Editing a minibinder against bleomycin resistance protein

The target is bleomycin resistance protein.

Target sequence: MKFNKLVPELSVSDIDKSIGFYTKILGFKTEYRREESKFIFLSLQGSQIMLEEINGHWETGKLEYPLGRGINFQIEVDDVNKIVESLKKHNYPMKIMPSDNWYRKGKKLLGCREFLVMDPDGYLLRFSQNLGTRTLAGSSKTEHPASKNQS

Starting binder sequence: LSSAALLSGELTDIEEAALSVDLYEVMGRNIRAGGGISQHRYFIGFLKQQIEIYKKAAKENPDNREEYEALVERLKKLLAEVEAKLAELEAAQQ

Predicted complex (target, then binder):
């Protein structure tokens, strides 16, 4: 397995329940585990995340729900709807429902389908699907800026 | 949800239900730790609905009745805990 150059590690309150959420609901793969330290390395379509049960090593202040305040993790996937359907099946709420957004970049529109969900400890995950690009030429179509939820 | 089920590829229906209840317990703990009255009331309504769903599942799935009934009991315990916290919060407002 090749490590990405940046791999976030998330401190979680209950490693087994977080593993269930990431692997069975979100579709992450287990790359390896260290059961004795309640640690797991996960991947999904090239993205990599580590989870470790809270043990005092990584605390930079008091940990209170929601964890990870002020951060979001953008995770690109091939099919956002597959994850959305899994969340709905398990009655797990999304923070922001899926929507398609087209941003102007020069003479092109960049398309993205995104939704946001908090994991069991409140870490904010932003799943995005690349919808490709469109050309703006020869159209009376109204151009729109990126969704406000993206900034 | 067992360690073996977490490593397997697909979950049975009862294993899927157990995963959901595990997550509801985490949500309830998080709400009680920092949620307001509105969040507690909403979650109580949600839990009551899930209890009815799993009671029906127990009736419809005799081979797994005992397992579904155990999940109902976990949900009833969770409901009582959230209701007790709501009562505490409402009393503090008075």
């Amino acid at each position: 397995m090749k490590f990405n150059k940046l791999v976030p590690e998330l401190s979680v309150s209950d490693i087994d329940k977080s593993i269930g959420f990431y692997t069975k609901i979100l579709g992450f793969k287990t790359e390896y585990r260290r059961e004795e330290s309640k640690f797991i390395f996960l991947s999904l379509q090239g993205s990599q995340i580590m989870l470790e049960e809270i043990n005092g090593h990584w605390e930079t202040g008091k940990l209170e729900y929601p964890l990870g305040r002020g951060i979001n993790f953008q995770i690109e996937v091939d099919d956002v709807n597959k994850i959305v359907e899994s969340l709905k099946k398990h009655n797990y709420p999304m923070k922001i429902m899926p929507s398609d957004n087209w941003y102007r970049k020069g003479k092109k529109l960049l398309g993205c389908r995104e939704f946001l969900v908090m994991d069991p400890d409140g870490y904010l995950l932003r799943f995005s699907q690349n919808l490709g690009t469109r050309t703006l030429a020869g159209s009376s179509k109204t151009e729109h800026p990126a969704s406000k939820n993206q900034s | 949800l067992s360690s073996a089920a977490l490593l397997s590829g697909e979950l049975t229906d009862i294993e899927e239900a157990a995963l959901s209840v595990d997550l509801y317990e985490v949500m309830g703990r998080n709400i009680r730790a920092g949620g307001g009255i509105s969040q507690h009331r909403y979650f109580i309504g949600f839990l009551k609905q899930q209890i009815e769903i799993y009671k029906k599942a127990a009736k419809e799935n005799p081979d797994n009745r005992e397992e579904y009934e155990a999940l109902v009991e976990r949900l009833k315990k969770l409901l009582a805990e959230v209701e007790a916290k709501l009562a505490e919060l409402e009393a503090a407002q008075q």

All structures and outcomes here are computed, with each predicted complex judged at its interface, and none is measured.

1. The first candidate has tyrosine in place of Leu6, a residue in the binder's first helix that rests against target Ile19. Model output for this edit shows improved binding, and the candidate becomes the incumbent. Tyr6 lies against target Asp16 and Gly20 and makes a backbone hydrogen bond to target Lys24. Binder Leu7 takes over the Ile19 contact, and binder Ser3 gains hydrogen bonds to Asp16. The flat ring probably suits the surface left open by a glycine.

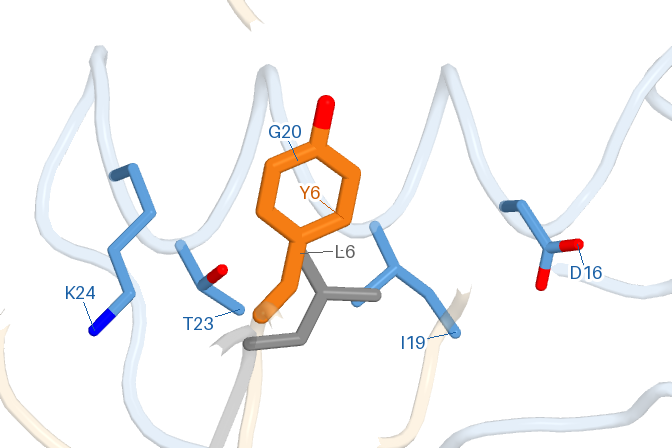
Tyrosine in place of binder Leu6 near target Asp16, Ile19, Gly20 and Lys24, with the old side chain gray, the new one orange and target residues blue. The close-ups each come from a single predicted structure, whose polar contacts are dashed; the text goes by what most predictions agree on, which may be fewer bonds.

2. This candidate has arginine in place of Tyr6 and isoleucine in place of Leu19. Binder Tyr6 meets target Asp16, Gly20 and Lys24, while Leu19, in the binder's second helix, meets target Gly20, Ile25 and His90. Introduced into the incumbent, the pair produces a large predicted loss in binding and is dropped. The model cannot place the binder reliably. Losing the ring or adding a β-branched residue to the helix could be responsible, but the two are not separated.

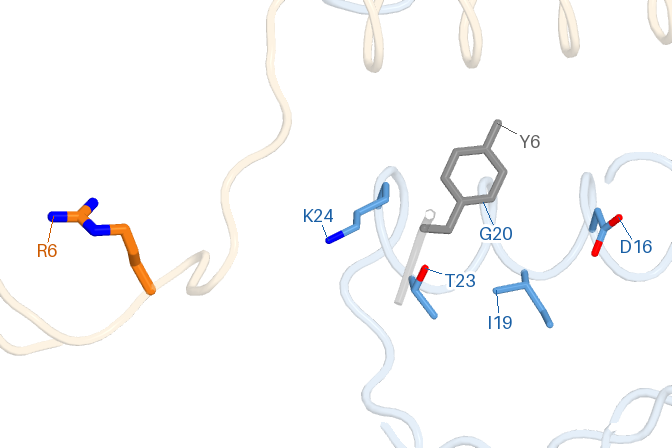
Arginine in place of binder Tyr6, overlaid on the incumbent's pose, near target Asp16, Gly20 and Lys24.

3. The edit is tyrosine in place of Phe46, which reaches target Asn91 from the binder's third helix. It seems to diminish predicted affinity sharply, so Phe46 stays. Tyr46 hydrogen-bonds to the Asn91 backbone and touches target Pro93. Elsewhere, binder Glu16 gains a salt bridge to target Lys89, while binder Glu25 loses one to target Lys17 and binder Tyr24 loses its hydrogen bond to Asn91. Accommodating the hydroxyl may cost more than its new bond returns.

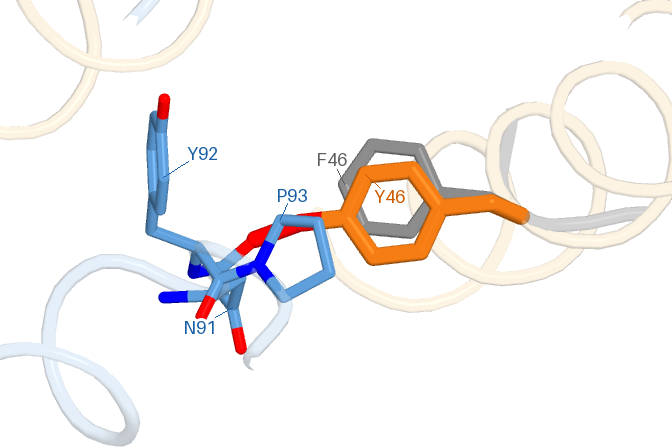
Tyrosine in place of binder Phe46, with the old binder overlaid on the new pose, near target Asn91, Tyr92 and Pro93.

4. Asparagine goes in place of Ser2, and valine in place of Asn30. Binder Ser2, near the chain's start, only grazes target Asp16. Asn30, in the second helix, contacts target Tyr65 and hydrogen-bonds to the backbone of target Pro120. According to the structural model, the pair greatly decreases binding, and it is set aside. No dependable pose emerges. Valine's side chain cannot make that hydrogen bond, which makes it the likelier culprit, though neither edit is tested alone.

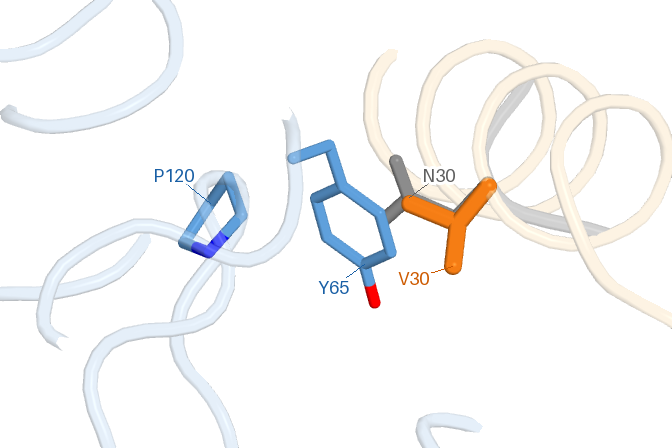
Valine in place of binder Asn30, overlaid on the incumbent's pose, near target Tyr65 and Pro120.

5. This candidate has proline in place of Met27, which sits in the binder's second helix against target Pro93. As far as predicted binding goes, the edit is highly detrimental, and Met27 is kept. The binder's position becomes uncertain. Proline lacks the backbone NH that a helix needs, so it probably distorts the main contact helix as well as removing a long nonpolar side chain.

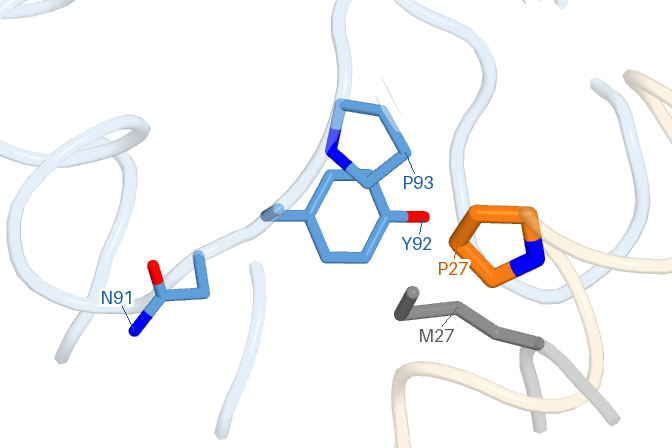
Proline in place of binder Met27, near target Asn91, Tyr92 and Pro93.

6. The edit is alanine in place of Gly34, a loop residue just past the binder's second helix with no consistent target contact. Its predicted effect on binding is unfavorable, and the incumbent stands. Ala34 brushes target Tyr65, while binder Leu7 and Leu19 gain contacts with target Ile40 and Lys24, respectively. These additions do not explain the decline. The loop may prefer glycine's backbone freedom.

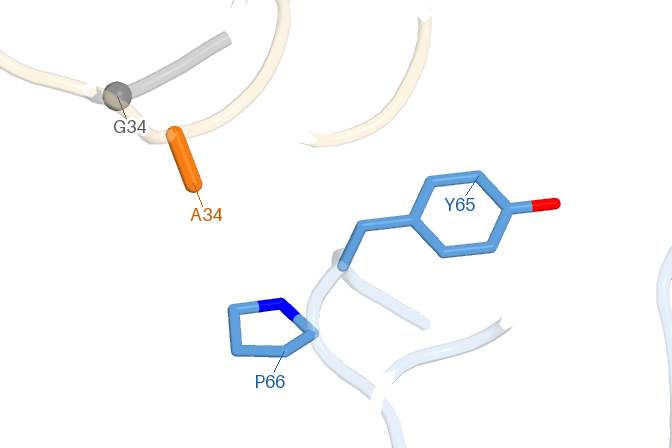
Alanine in place of binder Gly34, near target Tyr65 and Pro66.

7. Tryptophan goes in place of Phe46, the third-helix residue touching target Asn91. Model output for this edit shows impaired binding, so it is not kept. Trp46 covers both Asn91 and target Pro93. As with tyrosine, binder Tyr24 loses its hydrogen bond to Asn91 and binder Glu25 its salt bridge to target Lys17. Both replacements are larger than phenylalanine and add a polar group, either of which may fit poorly against this target loop.

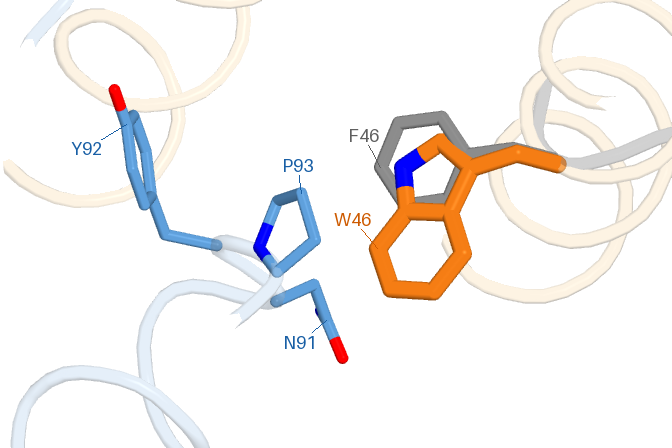
Tryptophan in place of binder Phe46, with the old binder overlaid on the new pose, near target Asn91, Tyr92 and Pro93.

8. This candidate has arginine in place of Ser3, which precedes the binder's first helix and makes both side-chain and backbone hydrogen bonds with target Asp16. Introduced into the incumbent, the edit produces a large loss in modelled binding and is discarded. There is no trustworthy pose to inspect. Arginine can pair with aspartate, but its length may be unsuited to the close approach that serine allows.

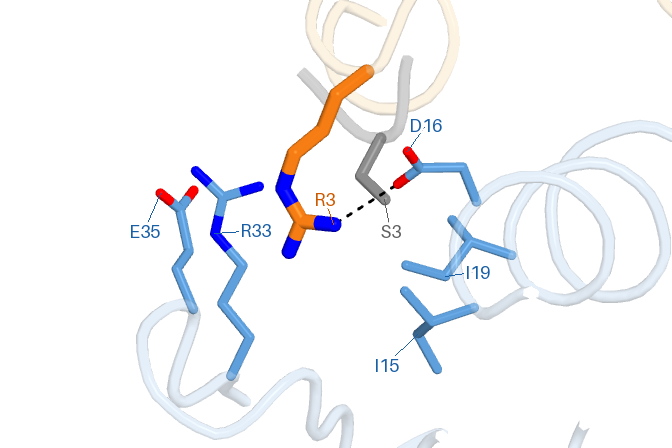
Arginine in place of binder Ser3, near target Asp16, Ile19, Arg33 and Glu35.

9. The edit is valine in place of Ala4, a first-helix residue in faint contact with target Arg33. It seems to diminish predicted affinity severely, and Ala4 remains. The model fails to settle on a binding position. So marginal a contact hardly accounts for this, although valine's weaker preference for helices could unsettle the start of the binder.

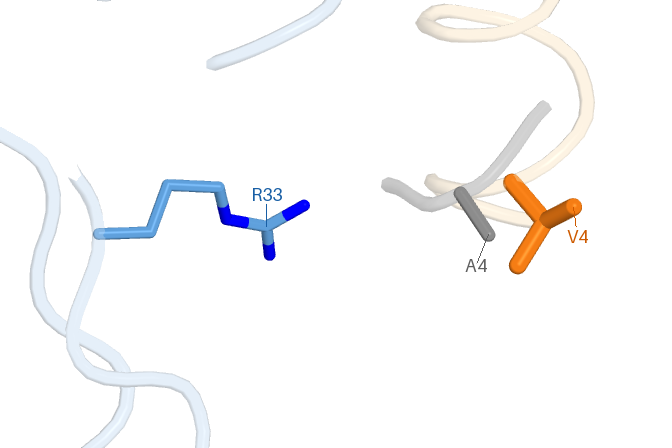
Valine in place of binder Ala4, near target Arg33.

10. Tyrosine goes in place of Arg29, a second-helix residue that lightly touches target Ser13 in the incumbent. According to the structural model, the edit decreases binding, so Arg29 stays. Tyr29 finds no lasting partner and the binder shifts. Binder Ser3 and Tyr6 lose target Asp16, while new contacts form around target Lys89 and His90. A flexible, charged side chain probably suits this polar spot better than a rigid ring.

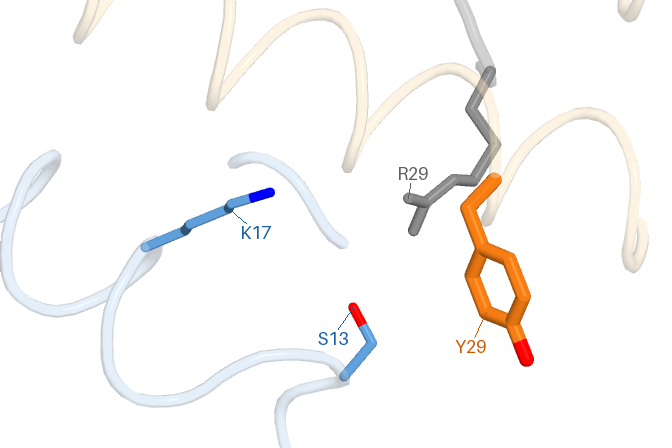
Tyrosine in place of binder Arg29, near target Ser13 and Lys17.

11. This candidate has methionine in place of Val26, which contacts target Pro120 from the binder's second helix. As far as predicted binding goes, the edit is strongly beneficial, and the candidate becomes the incumbent. Met26 spans target Lys17 and Pro120. Binder Leu23 trades target Ile25 for Pro120, binder Arg29 settles against target Tyr65, and binder Tyr24 now bonds to the backbone of target Asn91. Methionine probably fills space that valine cannot reach, and it also favors helices. The salt bridge from binder Glu25 to Lys17 disappears here too, so its loss is a poor explanation for the results at position 46.

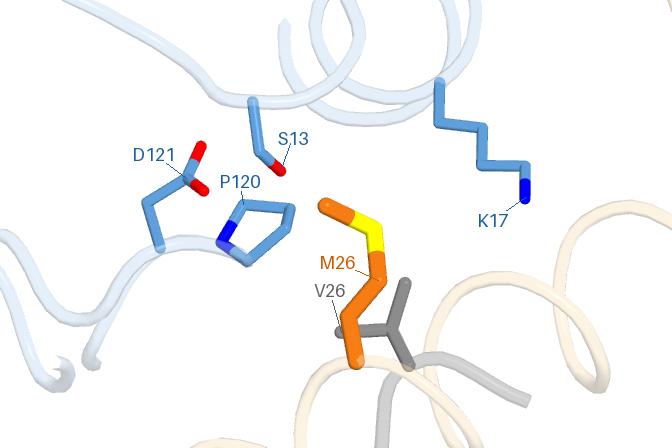
Methionine in place of binder Val26, near target Ser13, Lys17, Pro120 and Asp121.

12. The edit is tyrosine in place of Phe46, whose ring now meets both target Asn91 and Pro93. The predicted effect on binding is detrimental, and the incumbent is unchanged. Tyr46 keeps both contacts and adds a hydrogen bond to the Asn91 backbone, while binder Asn30 gains target Asp121. The contacts alone do not explain the result. Stripping water from the hydroxyl may offset its bond.

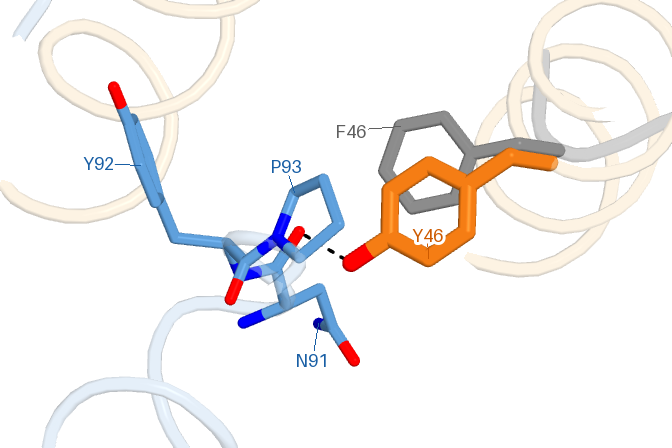
Tyrosine in place of binder Phe46, near target Asn91, Tyr92 and Pro93.

13. Methionine goes in place of Ser20, and alanine in place of Gly34. Binder Ser20, in the second helix, just reaches target His90, and Gly34 skims target Tyr65 and Pro66. Model output for the pair shows improved binding, and both edits enter the incumbent. Met20 nestles against target Ile25, His90 and Tyr92, whereas Ala34 adds only a glancing contact with target Arg69. The binder shifts, and its Ser3 and Tyr6 let go of target Asp16. Covering that largely nonpolar patch is a plausible source of the gain, especially as Ala34 alone fared worse earlier, but Met20 is not isolated.

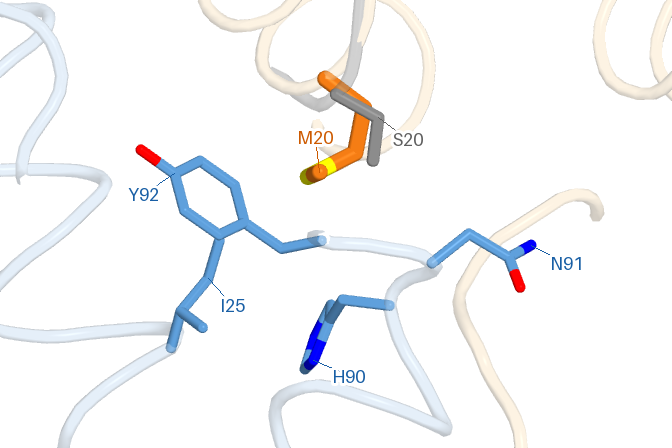
Methionine in place of binder Ser20, near target Ile25, His90, Asn91 and Tyr92.

14. This candidate has arginine in place of Glu10 and alanine in place of Met20. Binder Glu10 lies in a loop with no regular target partner, while Met20 contacts target Ile25, His90 and Tyr92. Introduced into the incumbent, the pair produces a predicted loss in binding and is dropped. Arg10 grazes target Lys24, and Ala20 keeps only a trace of the His90 contact. The pose moves and binder Ser3 regains target Asp16. Uncovering the patch probably hurts, though a positive charge near Lys24 could also contribute.

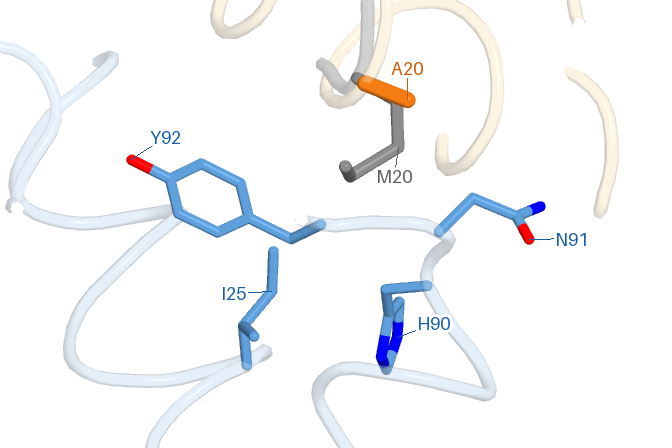
Alanine in place of binder Met20, near target Ile25, His90, Asn91 and Tyr92.

15. The edit is tyrosine in place of Phe46, which still rests on target Asn91 and Pro93 in the incumbent carrying Met20 and Ala34. It seems to diminish predicted affinity, so phenylalanine is retained. Tyr46 hydrogen-bonds to the backbones of target Asn91 and Tyr92, and binder Ser3 recovers target Asp16. Again the added bonds bring no advantage, consistent with a site that prefers a plain nonpolar ring.

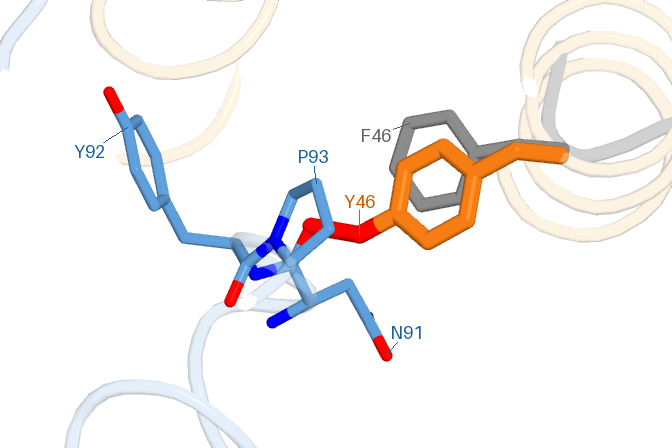
Tyrosine in place of binder Phe46, beside target Asn91, Tyr92 and Pro93.

16. Histidine goes in place of Glu10, the binder loop residue without a stable target contact. According to the structural model, the edit leaves binding essentially unaffected, and Glu10 stays. His10 leans on target His90, but a contact made from a loop at the interface's edge may be too exposed to add much.

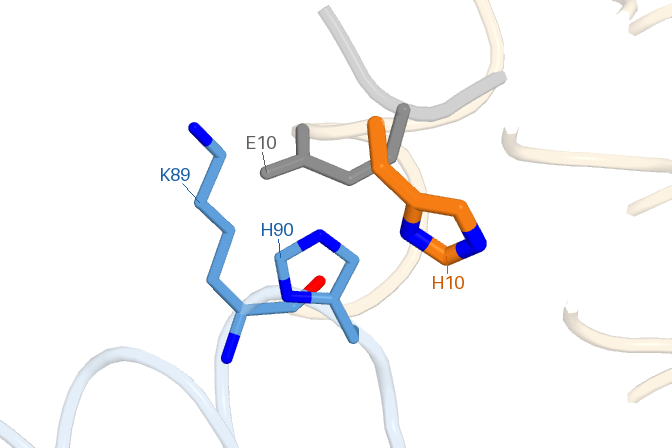
Histidine in place of binder Glu10, near target Lys89 and His90.

17. This candidate has alanine in place of Leu7 and asparagine in place of Ser8, two first-helix residues that only brush target Lys89. As far as predicted binding goes, the pair is about neutral, and the incumbent holds. Ala7 meets target Arg33, Asn8 has no steady partner, and binder Ser3 hydrogen-bonds to target Asp16 and Arg33. This end of the binder appears able to exchange contacts with little consequence.

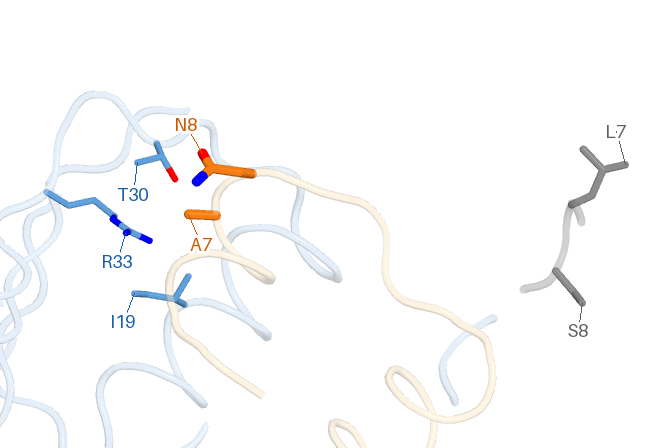
Alanine and asparagine in place of binder Leu7 and Ser8, with the old binder overlaid on the new pose, near target Ile19, Thr30 and Arg33.

18. The edit is tyrosine in place of Leu23, which sits in the binder's second helix against target Phe21, Tyr92 and Pro120. The predicted effect on binding is unfavorable, and Leu23 is kept. Tyr23 retains those neighbors, adds target Lys17 and Ile25, and hydrogen-bonds to the backbones of Lys17 and Phe21. Binder Asp22 gains a salt bridge to Lys17. However, binder Leu19 loses target Gly20, binder Arg29 loses its hydrogen bond to target Ser13, and binder Ala33 loses target Tyr65. The larger ring probably disturbs how the helix sits along its length.

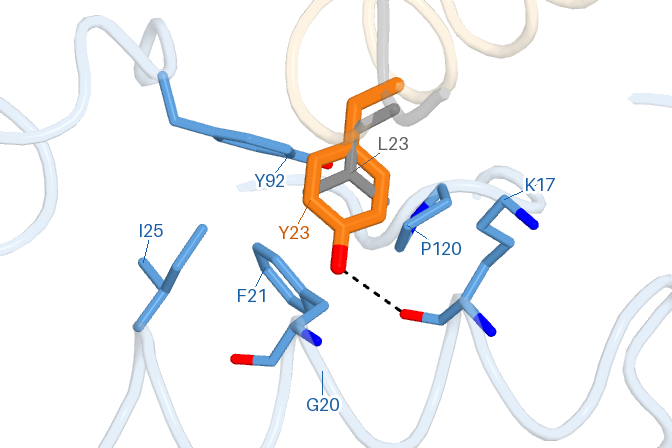
Tyrosine in place of binder Leu23, near target Lys17, Phe21, Ile25, Tyr92 and Pro120.

The best design overall is candidate 13, which carries Tyr6, Met20, Met26 and Ala34. It has a confidently modelled interface and is predicted to bind far better than the starting binder.

Final binder sequence: LSSAAYLSGELTDIEEAALMVDLYEMMGRNIRAAGGISQHRYFIGFLKQQIEIYKKAAKENPDNREEYEALVERLKKLLAEVEAKLAELEAAQQ

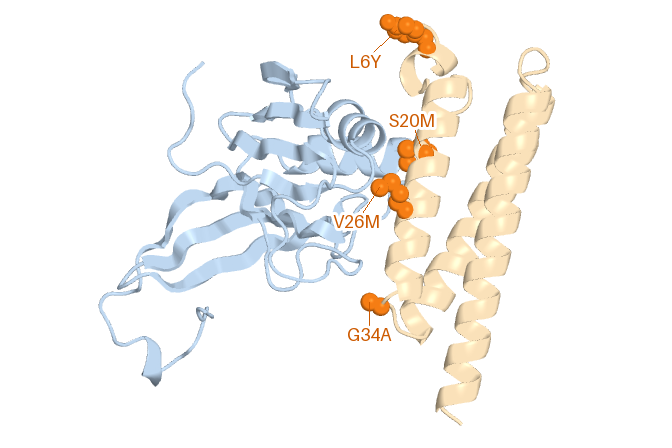
The final complex, with the target pale blue, the binder pale orange and the side chains that differ from the start shown as orange spheres.

For this target, the predictions favor an unbroken second helix presenting flexible, nonpolar side chains. Binder Met26 spans target Lys17 and Pro120 and gives the clearest single gain. Binder Met20 covers target Ile25, His90 and Tyr92, while binder Leu23 fits against target Phe21, Tyr92 and Pro120. Binder Leu19 rests on target Gly20, and binder Met27 on target Tyr92 and Pro93. From the third helix, binder Tyr42 and Phe46 also meet Pro93, with phenylalanine the preferred ring among those tried at 46.

Polar residues border this core in the model. Binder Tyr24 bonds to the backbones of target His90 and Asn91, and binder Arg29 and Asn30 to the backbone of target Pro120. Arg29 also hydrogen-bonds to target Ser13 and forms a salt bridge with target Asp121. Binder Tyr6 helps early but is not among the final interface contacts, and Ala34 shows no benefit of its own.

The predictions weigh against proline in the contact helix, tyrosine at binder position 23 or 29, tyrosine or tryptophan at 46, and, on an earlier incumbent, arginine at 3 or valine at 4. They favor filling nonpolar space within reach of the helix over enlarging a well-seated side chain to gain a hydrogen bond.